Q: The target is a bacterial GNAT family N-acetyltransferase: MVENFQSLSAFERDMAEHGYEYWFVMADGEDGQPQVVGYTGGHEEPETNRFFISKIYLLAQHRGRGFARQVVEFYDRLCRERGLGAMYLTVNKHNELGVRAYKGTGFAVIDAVETDIGEGFIMDDYVMERPAGLRA
The starting binder is a nanobody, numbered sequentially along its chain: QVQLQESGGGLVQAGGSLRLSCAVSGINFRLLDLYWYRQAPGKQRELVAIILDAGVTYYADSAKGRFTISRDNTKNTVYLQMDNLKPEDTAVYYCNALLKDFEYWGQGTQVTVSS

A model of the two together, with the target as the first chain:
Amino acid sequence: MVENFQSLSAFERDMAEHGYEYWFVMADGEDGQPQVVGYTGGHEEPETNRFFISKIYLLAQHRGRGFARQVVEFYDRLCRERGLGAMYLTVNKHNELGVRAYKGTGFAVIDAVETDIGEGFIMDDYVMERPAGLRA
Amino acid sequence: QVQLQESGGGLVQAGGSLRLSCAVSGINFRLLDLYWYRQAPGKQRELVAIILDAGVTYYADSAKGRFTISRDNTKNTVYLQMDNLKPEDTAVYYCNALLKDFEYWGQGTQVTVSS
């Protein structure tokens, strides 16, 4: 997997605000041209020496199982290149498939959080973390 | 309850313009990534445009240069400005919102471009 991820152009990114970085997930289209099949992004968290993955999205036809592993491998390289010790994300407690998929790539549940998503609704999430380097 | 309500569809001549709106209620709009999709008769639903909570945009090749997605966080509304419309733009246009692994859809609004 080389070049499955491509940085957004200057017109299409908000890197200057809050340190967020985004990448498109690219696959070959039917015409032989690369096409966007999803995106991922997040920011460094210097206080804990980790990368927070805030967004992962793939179009349904492009398979979550193979995608989850490729995204994790991408962030593992990013963490190693930048000297970050781990990556982490949040996933809804009731998304059993998502939780199982992340565990399969080396994430472990380390905490739980609630997020107010407006109108009195609370999003109940696990915090899941994976050490960088796969030495773990 | 989270609701997405599209409006602004209708009949327009080729070369014309149309602005779709999608009003969102029941959730903190600023947290959402927002999408426009479309589905023509007999075809699969296809992505048209994305605007992230941070304002970053993406357009499918069919929309580049002609369509503009925007959001107004004070009105909890996402827009799709469609210019230089063509008969092949005829489709039901759907608003879609994503918060992490939660996904919400509107019912769609019909756009018909006459030749």
Where do they meet?

A: The nanobody lies across strands and neighboring loops of the target. Its CDR1 reaches target Ile117, Tyr39 and Lys55, CDR2 covers an aromatic patch around target Tyr22, Phe24 and Tyr39, and CDR3 runs from target Tyr57 to Asn92 and Met123. All structures and binding effects here come from computer modelling, not measurement.

Q: What happens with Leu52→Glu/Phe102→Asn in the binder?

A: This candidate ranks far worse, with no reliable pose. Leu52 in CDR2 normally rests against target Tyr22 and Tyr39, and Phe102 in CDR3 against target Asn92 and Met123. Polar replacements probably cover these surfaces poorly, though either change could be responsible.

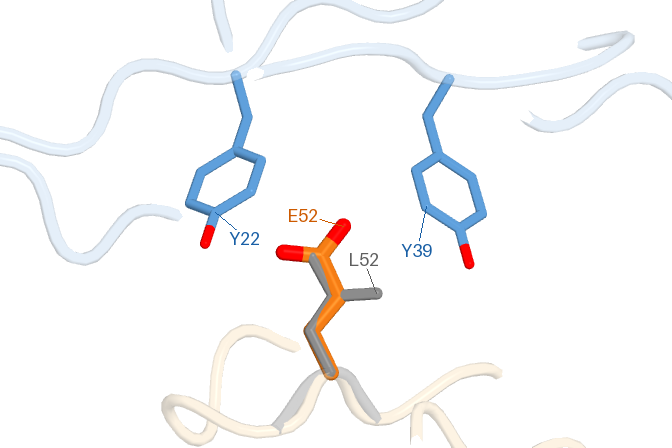
Leu52→Glu is overlaid on the earlier pose near target Tyr22 and Tyr39, with the old side chain gray, the new one orange and target residues blue. Throughout, dashed lines are the polar contacts of just the one model drawn; the description keeps to bonds found in a majority of the models.

Q: How about Asp33→Phe/Tyr58→Phe?

A: The pair is computed to be strongly unfavorable, and the binder cannot be placed confidently. Asp33 in CDR1 makes a hydrogen bond to target Tyr39 and a salt bridge to target Lys55, both impossible for phenylalanine. Position 58 keeps the ring that lay against target Phe24 and Val36, so Asp33 is the likelier loss.

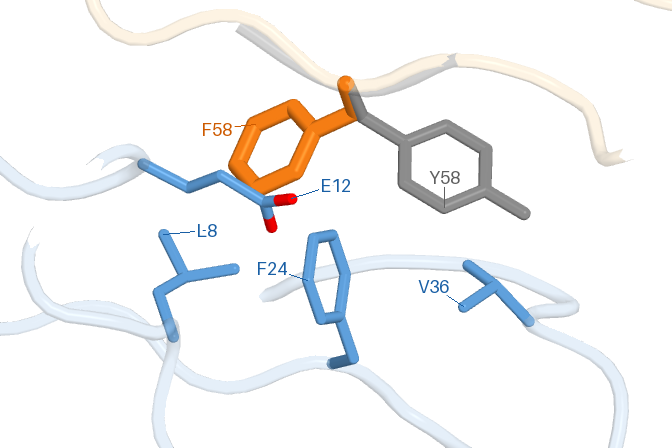
Tyr58→Phe is overlaid on the earlier pose beside target Phe24 and Val36.

Q: And Leu31→Glu/Val56→Ala?

A: It is expected to reduce affinity sharply. Leu31 in CDR1 leans on target Ile117, and Val56 in CDR2 on target Tyr22. A charge beside isoleucine may be costly, but no dependable pose emerges to check that.

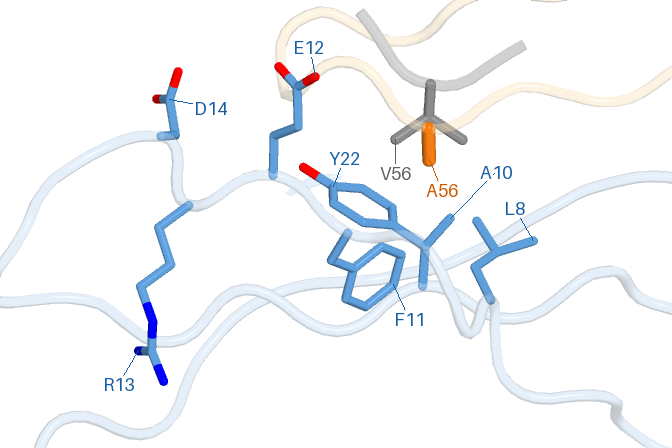
Val56→Ala is shown with target Phe11, Asp14 and Tyr22.

Q: What does Asn28→Met/Leu98→Tyr do?

A: It ranks worse. Met28 in CDR1 keeps the packing and backbone hydrogen bond with target Ile117, and Tyr98 in CDR3 still meets target Tyr57. Elsewhere, binder Phe102 loses touch with target Met123, which hints that the larger side chains disturb the fit.

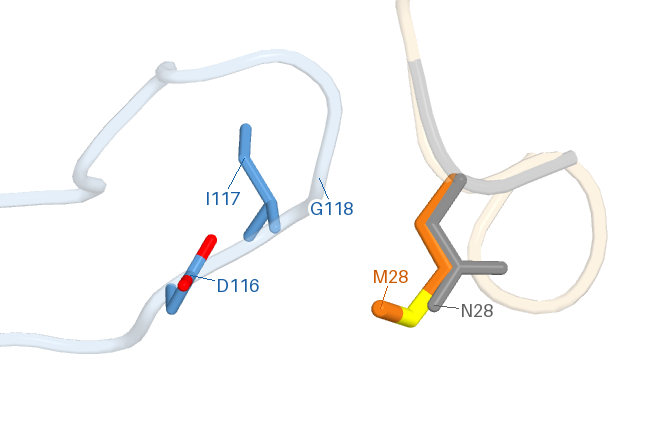
Asn28→Met appears beside target Asp116, Ile117 and Gly118.

Q: What about Lys100→Ser/Asp101→Leu in CDR3?

A: The result ranks much worse and has no trustworthy pose. Lys100 hydrogen-bonds to the backbone and side chain of target Thr90 and lies against target Met123, while Asp101 hydrogen-bonds to target Asn95. Serine probably lacks the reach, and leucine's side chain cannot form hydrogen bonds.

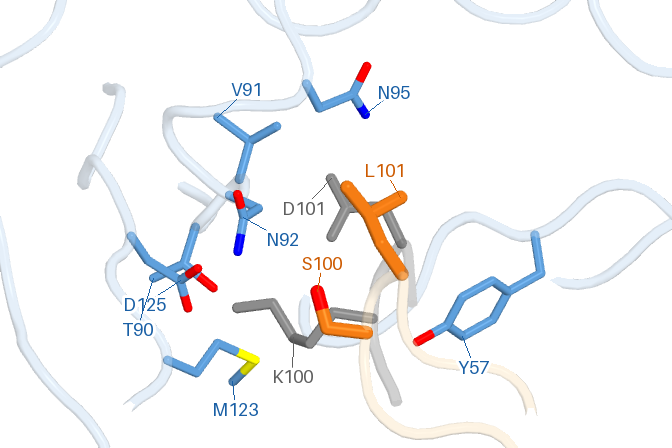
Lys100→Ser/Asp101→Leu is shown with target Thr90, Asn95 and Met123.

Q: How does Leu98→Pro/Asp101→Glu fare?

A: It is computed to be unfavorable. Pro98 still touches target Tyr57, but the longer Glu101 bonds to target Asn92 instead of Asn95, and binder Asn28 stops packing against target Ile117. The extra length or proline's backbone constraint could be to blame.

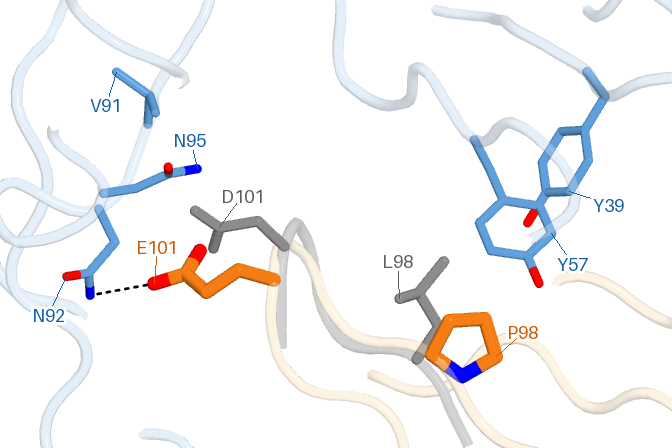
Leu98→Pro/Asp101→Glu is drawn with target Tyr57, Asn92 and Asn95.

Q: And Leu52→Asn/Asp53→Tyr in CDR2?

A: A large reduction in affinity is expected, and the pose is uncertain. The pair removes a hydrophobic side chain from target Tyr22 and Tyr39, along with the acid that gives target Lys55 a second salt bridge. Either loss could matter.

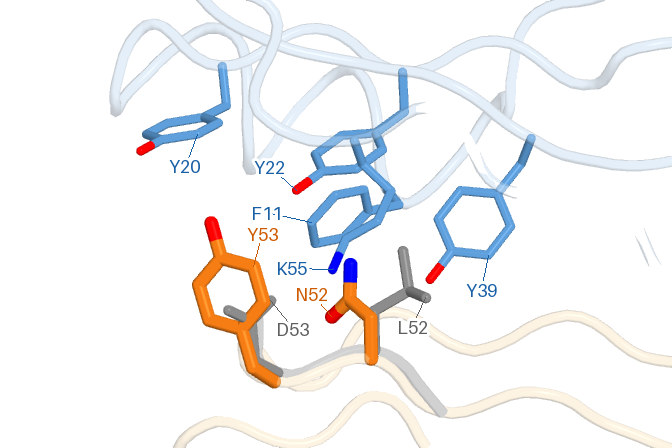
Leu52→Asn/Asp53→Tyr is shown near target Tyr22, Tyr39 and Lys55.

Q: What comes of Val56→Ile/Leu99→Ile?

A: This candidate ranks better and replaces the starting sequence as the working design. Ile56 stays on target Tyr22, while Ile99 in CDR3 keeps target Met123 but lets go of target Ile117. Binder Asn28 also loses its packing on Ile117, and framework Val2 gains target Phe121. The loops may settle more comfortably, but the contacts single out neither change.

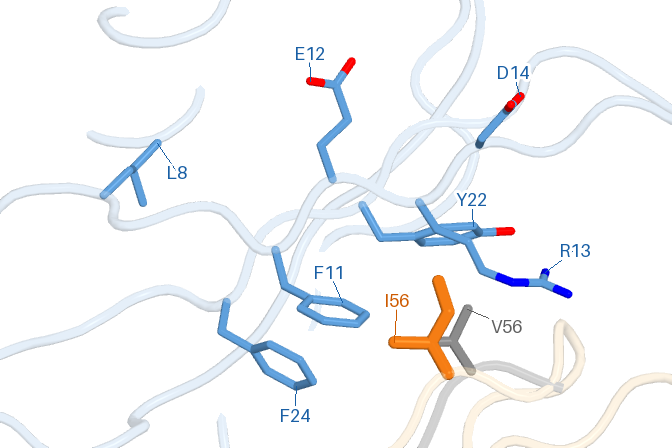
Val56→Ile appears with target Phe11, Tyr22 and Phe24.

Q: On that design, what does Leu31→Tyr/Asp33→Trp do?

A: It ranks far worse, leaving no credible pose. Bulky rings replace the leucine on target Ile117 and the aspartate bonded to target Tyr39 and Lys55. Crowding and the lost salt bridge are both plausible causes.

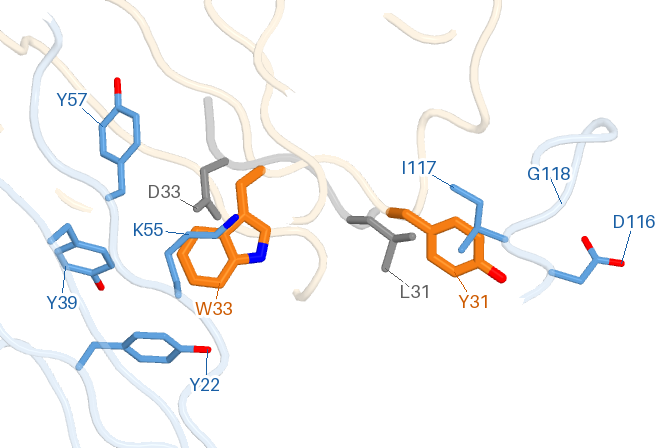
Leu31→Tyr/Asp33→Trp is drawn with target Tyr39, Lys55 and Ile117.

Q: And Ala54→Ser/Phe102→Tyr?

A: The pair is expected to enhance affinity and is carried forward. Phe102 touches only target Met123 at this stage, whereas Tyr102 packs against target Asn92, Phe121 and Met123 and hydrogen-bonds to target Asp125 and the Asp124 backbone. Framework Tyr37 also gains a bond to the backbone of target Ala60, though binder Lys100 loses one to target Thr90.

In CDR2, Ser54 has no steady partner, and positions 52, 54 and 56 all leave target Tyr22. The tyrosine's added hydroxyl is the likelier source of the gain, although it is not tested alone.

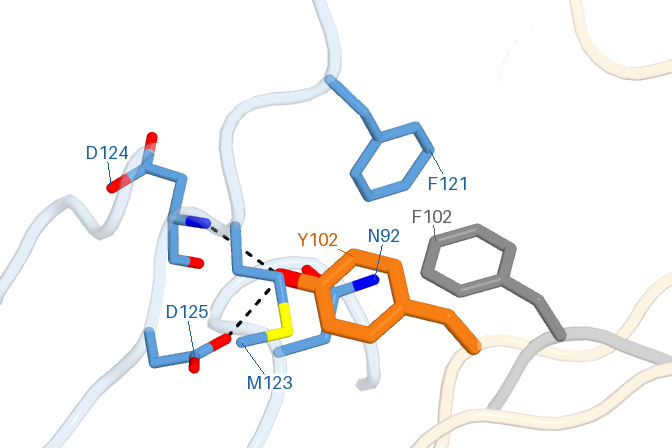
Phe102→Tyr is shown among target Asn92, Phe121, Met123, Asp124 and Asp125.

Q: What about Asp33→Ile/Leu52→Ile?

A: This is computed to be highly unfavorable. Ile33 touches target Tyr39 and Lys55 but bonds to neither, and Ile52 keeps target Tyr39 while losing leucine's contact with target Phe11. Binder Tyr35 and Tyr37 also lose their hydrogen bonds to target Tyr39 and Ala60, respectively. Packing alone seems a poor substitute for this polar network.

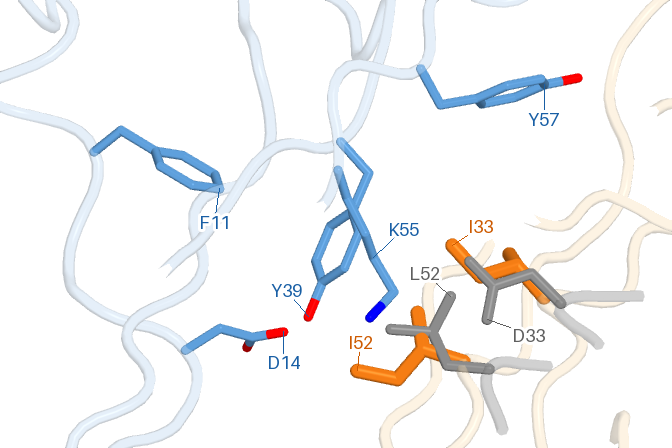
Asp33→Ile/Leu52→Ile appears with target Phe11, Tyr39 and Lys55.

Q: How does Asn28→Ile/Leu98→Pro compare?

A: It ranks far below the working design, with no reliable pose. Asn28 hydrogen-bonds to the backbone of target Ile117, and Leu98 rests on target Tyr57. A branched residue and a rigid one may distort their loops, but their effects cannot be separated.

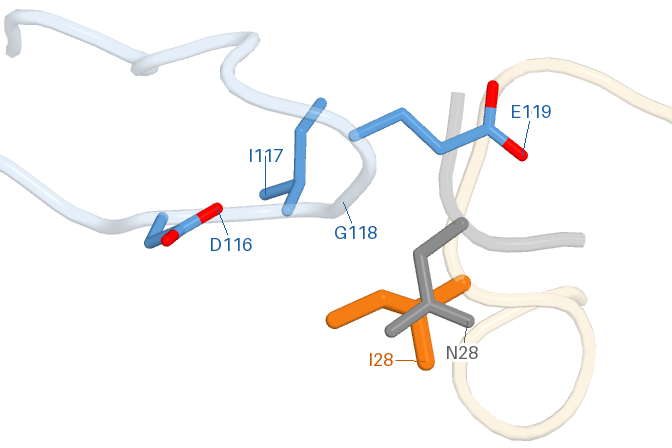
Asn28→Ile is drawn beside target Ile117, Gly118 and Glu119.

Q: And Ile27→Leu/Asp101→Met?

A: Affinity is expected to fall steeply, and the binder shifts position. Leu27 in CDR1 gives up target Phe121 and only grazes target Ile117. Met101 finds no steady partner, whereas aspartate hydrogen-bonds to target Asn95 and the Asn92 backbone. Binder Asn28 and Leu31 lose Ile117 too. New bonds from binder Lys100 and Glu103 apparently do not compensate, nor does removing an acid near target Asp125.

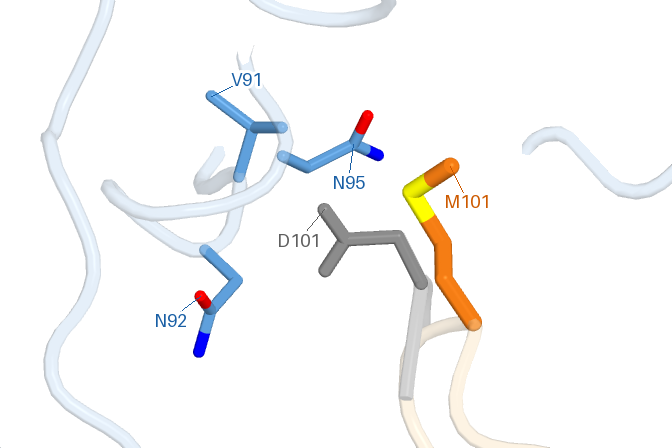
Asp101→Met is shown with target Val91, Asn92 and Asn95.

Q: What happens with Leu52→Met/Ile56→Gly?

A: This pair is computed to be favorable and becomes the working design. Met52 keeps target Tyr39 but drops target Phe11, and Gly56 gives up isoleucine's packing on target Ala10 and Phe11. Binder Asp33 gains contact with target Tyr57, while Ile99 loses target Met123. These contacts do not explain the gain well, but bulk at position 56 appears dispensable here.

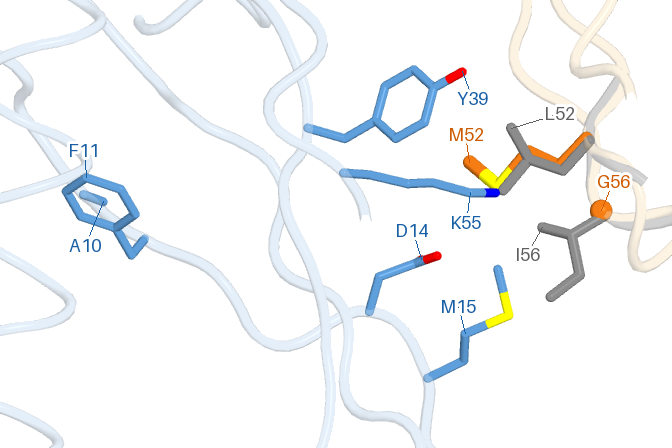
Leu52→Met/Ile56→Gly appears with target Ala10, Phe11 and Tyr39.

Q: What about Tyr102→Leu/Glu103→Trp?

A: It ranks much worse, and no convincing pose forms. Leucine lacks the ring that spans target Asn92, Phe121 and Met123 and the hydroxyl that can bond to target Asp125. Tryptophan, next along CDR3, cannot make Glu103's salt bridge to target Arg63.

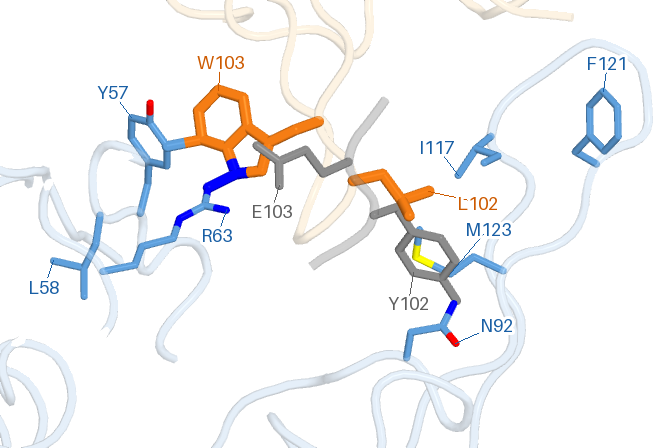
Tyr102→Leu/Glu103→Trp is drawn with target Arg63, Asn92, Phe121 and Met123.

Q: And Gly26→Trp/Lys100→Val?

A: The combination is computed to be very unfavorable, with the pose left in doubt. Gly26 in CDR1 only brushes target Glu119 and Phe121, and tryptophan may not fit there. Valine has neither the length nor the charge to reproduce Lys100's current hydrogen bond to target Thr90 and salt bridge to target Asp125.

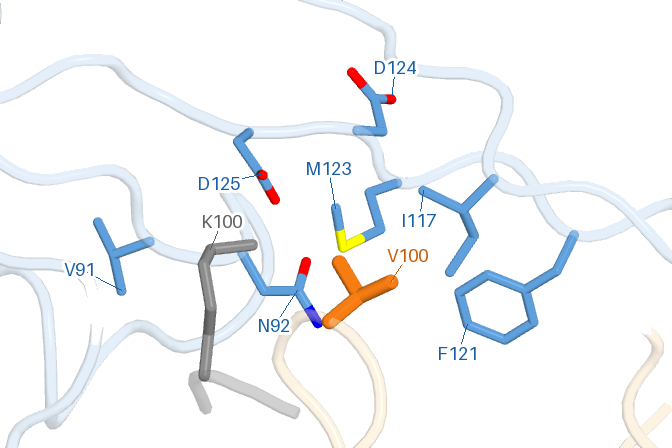
Lys100→Val is overlaid on the earlier pose near target Asn92, Met123 and Asp125.

Q: What does Leu98→Ile/Glu103→Tyr give?

A: It is expected to reduce affinity. Ile98 stays against target Tyr57, but Tyr103 trades the salt bridge with target Arg63 for a glancing contact, and framework Trp105 leaves target Ala60. The missing charge pair is a plausible cause.

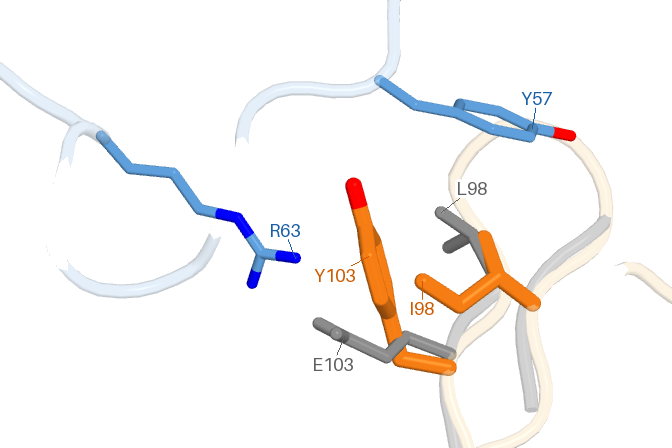
Leu98→Ile/Glu103→Tyr is shown with target Tyr57 and Arg63.

Q: Which design is best overall?

A: The working design with Leu52→Met/Ala54→Ser/Val56→Gly/Leu99→Ile/Phe102→Tyr relative to the start. It ranks far better than the starting nanobody and has a confidently predicted interface.
Its sequence is: QVQLQESGGGLVQAGGSLRLSCAVSGINFRLLDLYWYRQAPGKQRELVAIIMDSGGTYYADSAKGRFTISRDNTKNTVYLQMDNLKPEDTAVYYCNALIKDYEYWGQGTQVTVSS

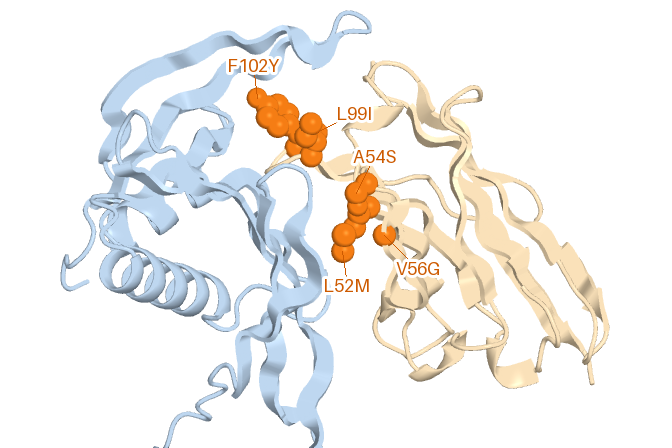
The final complex shows the target in pale blue and the binder in pale orange, with side chains that differ from the start as orange spheres.

Q: What does this target want from a binder?

A: The predictions favor well-placed polar groups surrounded by hydrophobic packing, though paired changes make each position's role an inference. On one side, binder Asp33 and Asp53 pair with target Lys55, while Asp33 and Tyr35 hydrogen-bond to target Tyr39. A flexible hydrophobic side chain at binder position 52, methionine or leucine, covers that same tyrosine, and position 56 can be as small as glycine.

In CDR3, the favored set is Leu98 on target Tyr57, a long, positive Lys100 for target Thr90 and Asp125, a short Asp101 for target Asn92 and Asn95, and an acidic Glu103 for target Arg63. Tyrosine suits position 102, offering a ring to target Phe121 and Met123 and a hydroxyl to the acidic edge beside them. In CDR1, Ile27 holds target Phe121, while Asn28 and Leu31 hold target Ile117.

The predictions argue against replacing the binder's charged contacts with hydrophobic or aromatic residues, putting glutamate or asparagine at position 52, removing the ring at 102, or disturbing positions 28, 31 and 98.